Designing a minibinder for a YecA family protein

The target is a YecA family protein from Croceibacterium xixiisoli, possibly a single domain of it: MRIESDDSADLDFVLSALMTGAISLGEMRLWCDHAIAVLDDPPEWLLELADFDGPAAEAYTVVGFAPHGYNGSKAALAGIAVERGRVIDETFQSREAALEALRRHPDVAARFWTAFPFA

The starting binder has 71 residues: QSEEFEDLKIDILLMAYAGGIKPEEKLKKKKLTAETINELFDELIEYFKKKGIDAEEYLENLKNSLIEALQ

Here is the predicted structure of the unmutated complex.
Amino acid sequence: MRIESDDSADLDFVLSALMTGAISLGEMRLWCDHAIAVLDDPPEWLLELADFDGPAAEAYTVVGFAPHGYNGSKAALAGIAVERGRVIDETFQSREAALEALRRHPDVAARFWTAFPFA
Amino acid sequence: QSEEFEDLKIDILLMAYAGGIKPEEKLKKKKLTAETINELFDELIEYFKKKGIDAEEYLENLKNSLIEALQ
């Protein structure tokens, strides 16, 4: 599982899914519970994130660093949010454009359901 | 605009929200240029430093990728 400040692709995907609206805070917390159960020495910020109940953007303050390494389409993550009947920010894309991005990137959908099988 | 550029605009939006900046006020009427991207990222880098969030290298790399995508 890739969640360290120098190797954070899995965390980057989870926080990107949260911020695009593809998952809820509750779903992020369930992912954290799984990560805690499989890691030998879960970092303190992960324990705090598993109990986080604030604005989604403040999750980055809990983590203490900006995750990186997910290089897939974040527009497609917004498309997953649309498919799931969730609200997205439409500043730079319409709901229709987000759905089109998802259709172009089936790999993002596959990764999403692998990470969040409970969603 | 290319698919890569559209994804990079979503990255700007997410990082602005994480930094407590309202992207709709900052970006909705501005053309995205190297200059406006540099100004936005300078503000984000200072915000993250102030909050103690380790993000400077990541934000510099993202900034450079956005500027390259404009070309």

The site on the target includes Met19, Ala57, Tyr60, Lys74, Ala75 and Arg104 in helices, along with loop stretches from Gly64 to Ser73 and from Asp89 to Gln93. All structures and binding effects described here are computed, and none has been measured. Each mutant is built on the current lead and compared with it. At first that is the starting binder, which has no reliable modelled position on the target.

Mutant 1. Alanine in place of Asp11 (helix 1), methionine in place of Leu27 (helix 2) and tryptophan in place of Tyr58 (helix 4) are together predicted to impair binding. Neither version docks convincingly, so contacts cannot explain why.

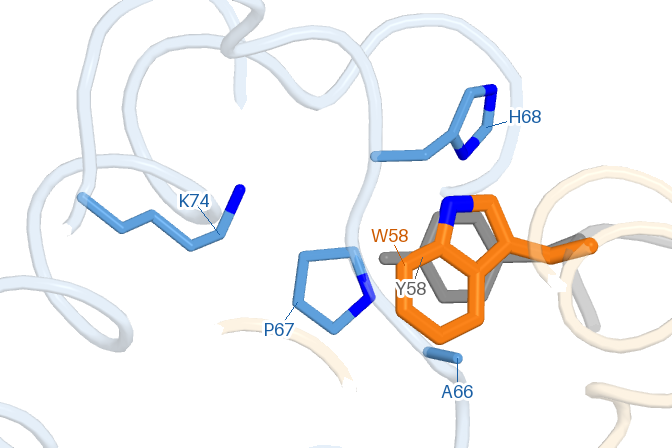
Tryptophan replaces binder Tyr58 near target Ala66, Pro67, His68 and Lys74, with the old side chain gray, the new one orange and the target blue. Dashes in these pictures mark polar contacts in a single prediction; only those that persist from model to model count as bonds in the text.

Mutant 2. With tryptophan in place of Ile53, in a binder loop, predicted affinity falls. The side chain is much bulkier, but the placement is too uncertain to show a clash.

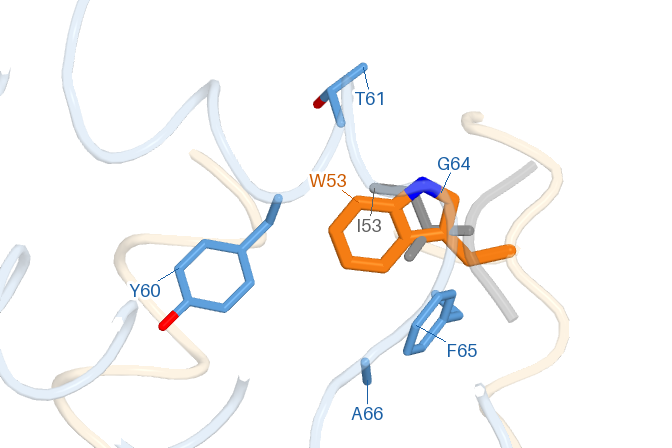
Tryptophan replaces binder Ile53 near target Tyr60, Thr61 and Phe65.

Mutant 3. Methionine in place of Ala18, in helix 1, is predicted to impair binding. The longer side chain leaves the binder still without a settled position.

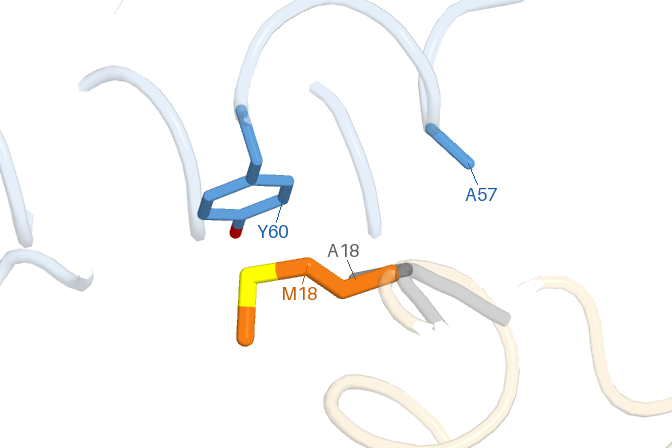
Methionine replaces binder Ala18 near target Ala57 and Tyr60.

Mutant 4. Tyrosine in place of Ile53 lowers predicted affinity. Docking remains uncertain, though this result and mutant 2 suggest that large aromatic rings suit this loop position poorly.

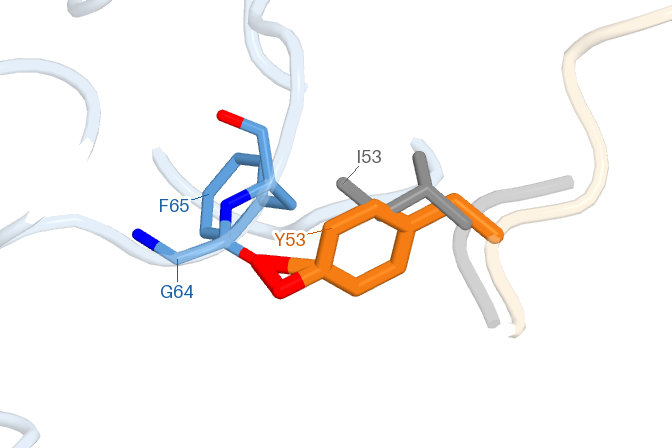
Tyrosine replaces binder Ile53 near target Gly64 and Phe65, with the old binder overlaid on the new pose.

Mutant 5. Leucine in place of Asp7, in helix 1, leaves predicted affinity about the same. With neither version reliably placed, this says little about the value of the lost charge.

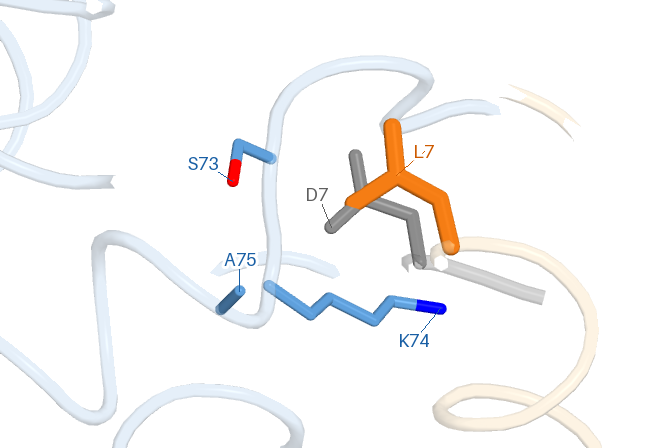
Leucine replaces binder Asp7 near target Ser73, Lys74 and Ala75.

Mutant 6. Arginine in place of Lys30, in a loop, is predicted to improve binding. The arginine keeps the positive charge and makes no lasting contact with the target, so its effect may be indirect. This becomes the current lead, and its interface is defined well enough to read.

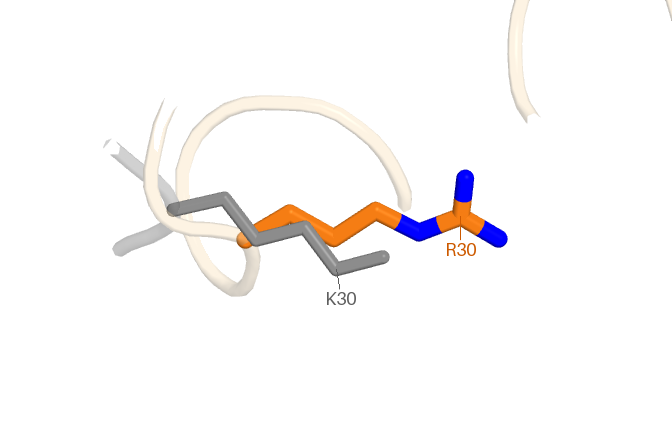
Arginine replaces binder Lys30, with no target residue close enough to draw.

Mutant 7. With isoleucine in place of Leu14 and valine in place of Ala18, both in helix 1, predicted affinity rises sharply. Leu14 lay against target Met19 and Thr20, whereas isoleucine touches only Met19. Valine rests on target Tyr60, as alanine did, and binder Ile53 loses contact with target Gly64. The branched side chains may fit this hydrophobic patch more snugly, though neither can be credited alone. Both are carried forward.

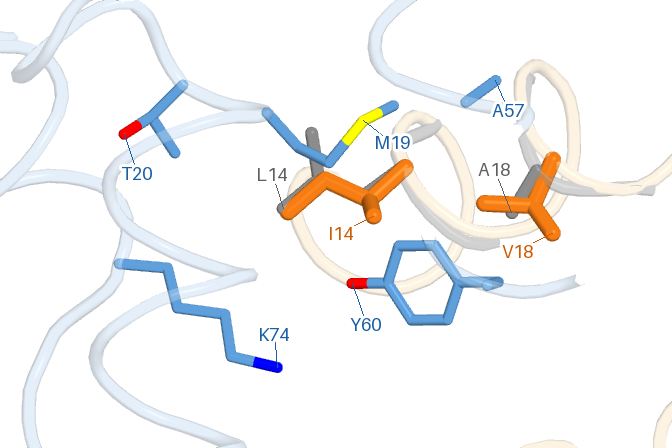
Isoleucine and valine replace binder Leu14 and Ala18 near target Met19, Thr20, Ala57 and Tyr60.

Mutant 8. Valine in place of Ile14 and methionine in place of Lys51 (helix 3) are predicted to impair binding severely. In the current lead, Ile14 sits against target Met19 and Lys51 forms a salt bridge with target Glu58; the mutant has no reliable placement at all. The shorter hydrophobic side chain, the missing charge or both could be responsible.

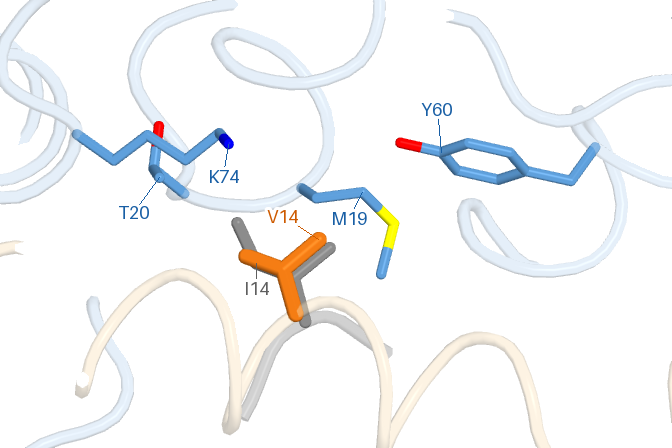
Valine replaces binder Ile14 near target Met19, Thr20, Tyr60 and Lys74.

Mutant 9. Alanine in place of Tyr17 (helix 1) and leucine in place of Asp54 (a loop) make predicted affinity fall. Tyrosine lay against target Asp89 and hydrogen-bonded to it, while alanine only grazes target Met19 and Ala57. Leucine keeps the aspartate's backbone hydrogen bonds with target Gly64 and Ala66 and its contact with Phe65, but binder Tyr58 leaves target Ala66. Lost bulk at 17 or lost charge at 54 might explain the drop.

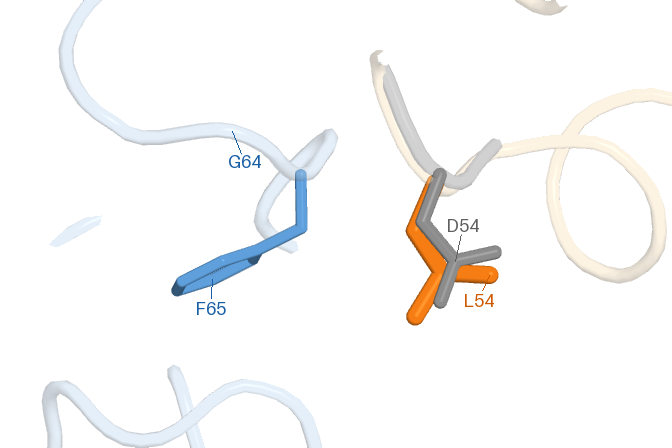
Leucine replaces binder Asp54 near target Gly64 and Phe65.

Mutant 10. With leucine in place of Asp7 and glutamate in place of Leu13, both in helix 1, predicted affinity falls steeply. Asp7 hydrogen-bonded to target Ser73 and the backbone of Lys74 and Ala75, which leucine cannot do; it merely brushes Ser73. Leu13 lay against target Asp89 and Phe92. Glutamate still reaches Phe92 but brings a negative charge close to Asp89, and binder Tyr58 again leaves target Ala66. Both lost bonds and repulsion plausibly contribute, since the neutral result in mutant 5 came without a defined interface.

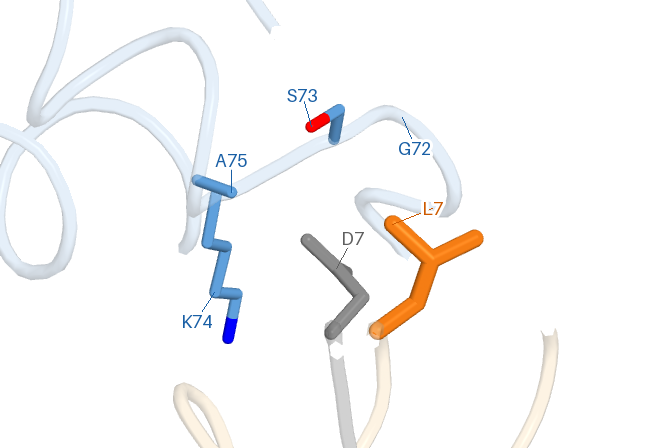
Leucine replaces binder Asp7 near target Gly72, Ser73, Lys74 and Ala75.

Mutant 11. Serine in place of Glu39, in helix 3, is predicted to impair binding. Neither residue has a lasting contact with the target. Serine favors helices less than glutamate does, so the cost may lie in the binder's own fold.

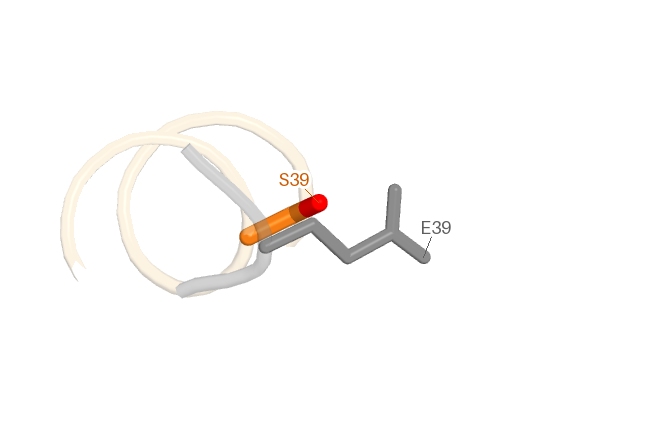
Serine replaces binder Glu39, with no target residue close enough to draw.

Mutant 12. Serine in place of Asp11 and glutamate in place of Asp54 raise predicted affinity. At 11, a salt bridge with target Lys74 gives way to a hydrogen bond, and binder Asp7 and Ile14 now touch that lysine too. Glu54 retains the backbone bonds with target Gly64 and Ala66 and the contact with Phe65. The smaller serine may let helix 1 settle closer, though the swaps are not tested separately. Both join the current lead.

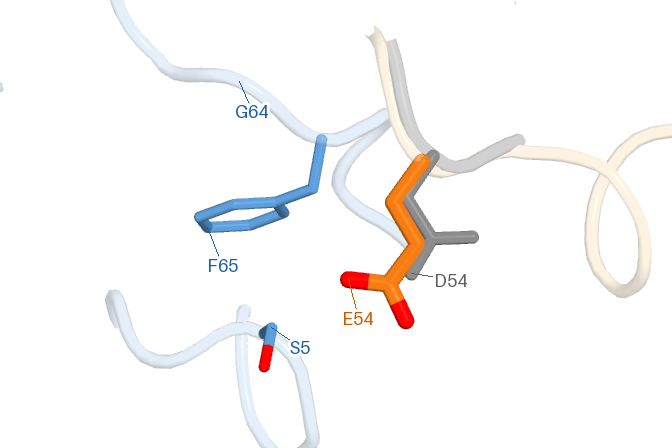
Glutamate replaces binder Asp54 near target Ser5, Gly64 and Phe65.

Mutant 13. Three swaps in helix 1, valine in place of Lys9, isoleucine in place of Leu13 and leucine in place of Ala16, are predicted to improve binding. Valine gives up the lysine's contact with target Phe92, while isoleucine keeps Phe92 but loses target Asp89 and Thr91. Position 16 stays out of steady contact. Elsewhere, binder Glu3, Glu6 and Pro23 gain contact with target Arg104, Ala75 and Phe92, respectively. Binder Asp7 loses its hydrogen bond to target Ser73, Ile10 leaves target Gln93, and Ser11 no longer presses against target Lys74. This suggests a small reseating of the binder that no single swap accounts for. All three are kept.

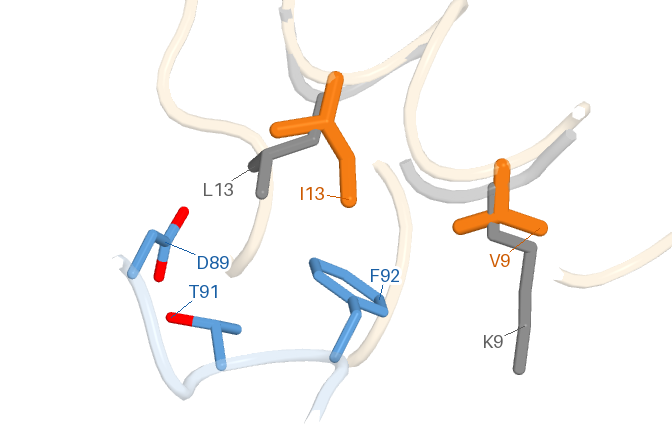
Isoleucine and valine replace binder Leu13 and Lys9 near target Asp89, Thr91 and Phe92.

Mutant 14. Lysine in place of Tyr17 and glutamate in place of Ala69 (helix 4) leave predicted affinity essentially unchanged. Lysine trades the tyrosine's hydrogen bond to target Asp89 for a salt bridge and also touches target Met19, apparently an even exchange. Position 69 has no steady target contact either way. The current lead stays.

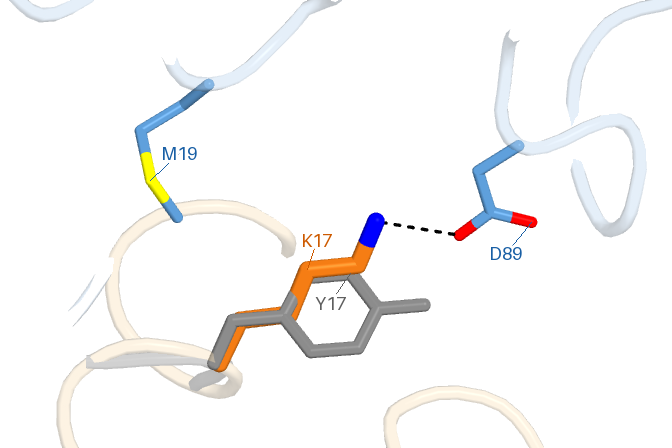
Lysine replaces binder Tyr17 near target Met19 and Asp89.

Mutant 15. Lysine in place of Tyr17, now with isoleucine in place of Leu44 (helix 3), makes no real difference to predicted binding. Lysine again reaches target Asp89 and Met19, and position 44 stays off the interface. The repeat suggests that this salt bridge offers no net gain, and neither swap is kept.

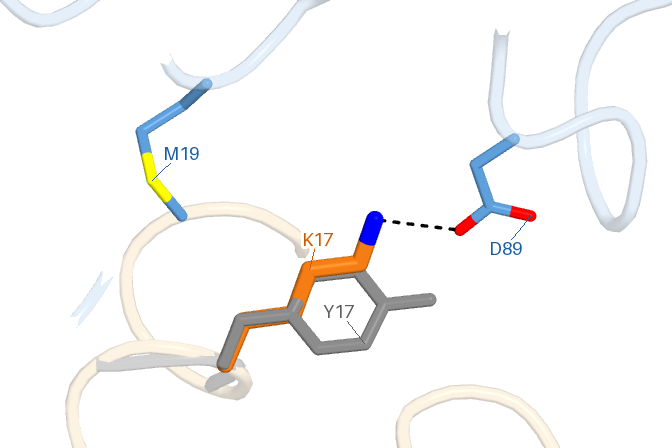
Lysine replaces binder Tyr17 beside target Met19 and Asp89.

Mutant 16. With valine in place of Tyr17, predicted affinity holds steady. Valine gives up target Asp89 and rests on target Met19 instead. A polar bond to Asp89 therefore seems dispensable when another contact replaces it. The current lead keeps its tyrosine.

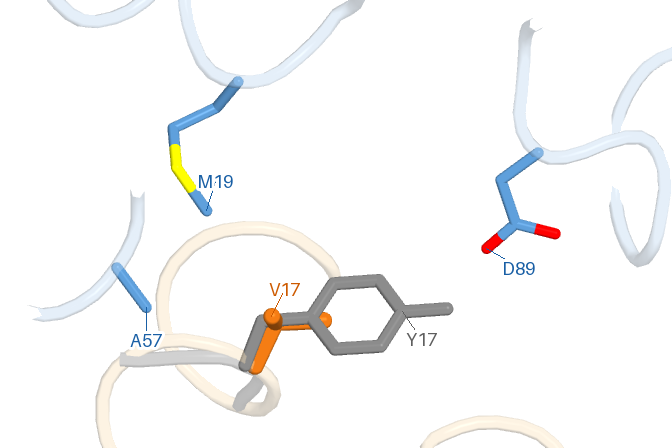
Valine replaces binder Tyr17 near target Met19, Ala57 and Asp89.

Mutant 17. Glutamate in place of Lys26, in helix 2, is predicted to impair binding greatly. Neither residue steadily touches the target, but nearby binder Lys28 loses its hydrogen bond to the backbone of target Thr91 and its packing against Thr91 and Phe92. The charge reversal may displace helix 2.

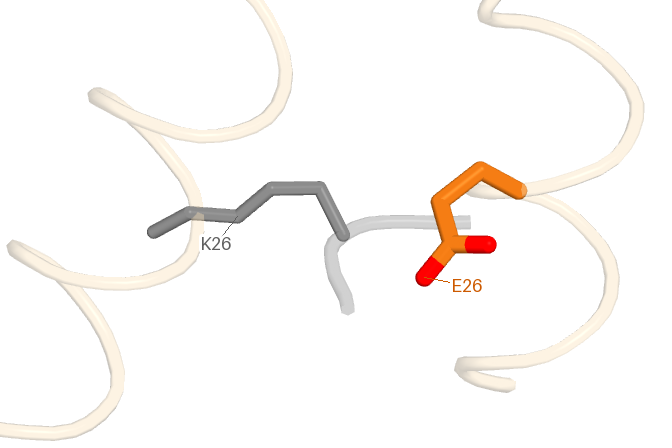
Glutamate replaces binder Lys26, with the old binder overlaid on the new pose and no target residue close enough to draw.

Mutant 18. Tyrosine in place of Ile14 and leucine in place of Pro23 (helix 2) bring a large fall in predicted affinity. Tyrosine adds target Thr20 to the existing Met19 contact, and leucine touches target Phe92 as proline did. Binder Ser11 regains packing against target Lys74, but Tyr17 shifts from target Asp89 to Met19, and Glu6 leaves target Ala75. The large ring may push helix 1 out of place, or losing proline may alter helix 2.

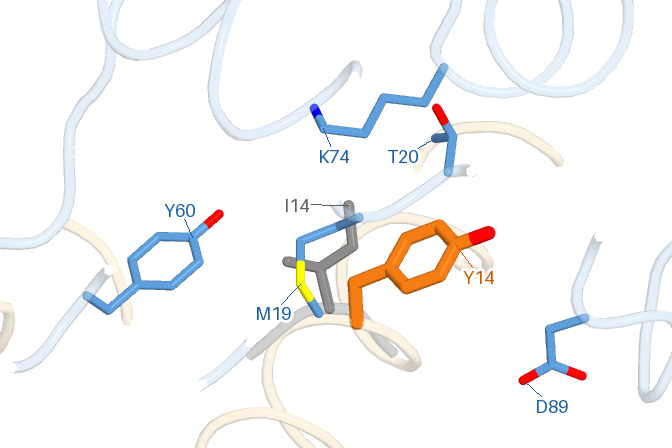
Tyrosine replaces binder Ile14 near target Met19, Thr20, Tyr60, Lys74 and Asp89.

Mutant 19. Glycine in place of Glu57, in helix 4, has no clear effect on predicted binding. Neither residue holds a contact with the target, and the swap is not kept.

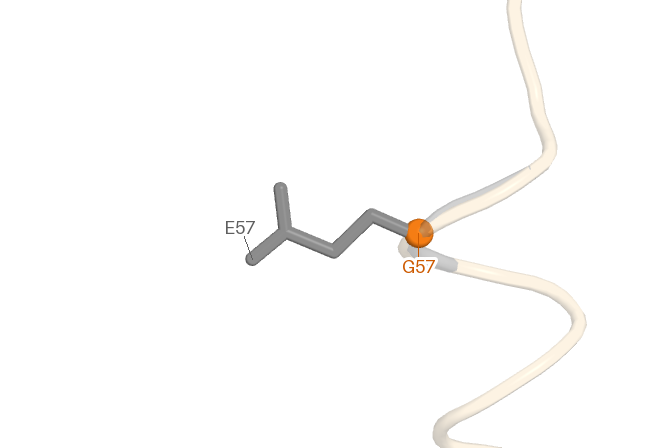
Glycine replaces binder Glu57, with no target residue close enough to draw.

The best design is mutant 13, which has a confidently modelled interface and is predicted to bind far better than the start. It carries Val9, Ser11, Ile13, Ile14, Leu16, Val18, Arg30 and Glu54.

Its sequence is: QSEEFEDLVISIIIMLYVGGIKPEEKLKKRKLTAETINELFDELIEYFKKKGIEAEEYLENLKNSLIEALQ

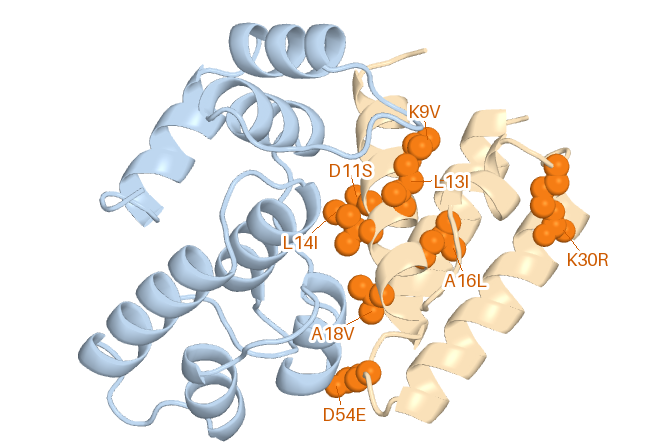
The final complex shows the target in pale blue, the binder in pale orange and the side chains that differ from the start as orange spheres.

For this target, the predictions favor medium-sized, branched hydrophobic side chains along binder helix 1: Ile10 against target Lys74 and Ala75, Ile13 against Phe92, Ile14 against Met19, and Val18 against Ala57 and Tyr60. Binder Met15 and Ile53 also cover target Tyr60, while Pro23, Leu27 and Lys28 gather around target Phe92.

Polar contacts complete the modelled interface. Binder Glu3 pairs with target Arg104, Asp7 bonds to the backbone of target Lys74 and Ala75, Ser11 bonds to Lys74, and Lys28 bonds to the backbone of target Thr91. Position 54 holds target Gly64 and Ala66 through its backbone, with an acidic side chain in every lead. Position 17 accepts tyrosine, lysine or valine.

The predictions argue against large aromatics at binder position 53 and methionine at 18, both tested only before the interface was defined. They also disfavor glutamate at 26 and serine at 39, although neither touches the target. Less certainly, because these swaps came in pairs, they warn against shrinking or enlarging Ile14, replacing Pro23, removing the charge at 7 or 51, and placing an acid at 13 beside target Asp89.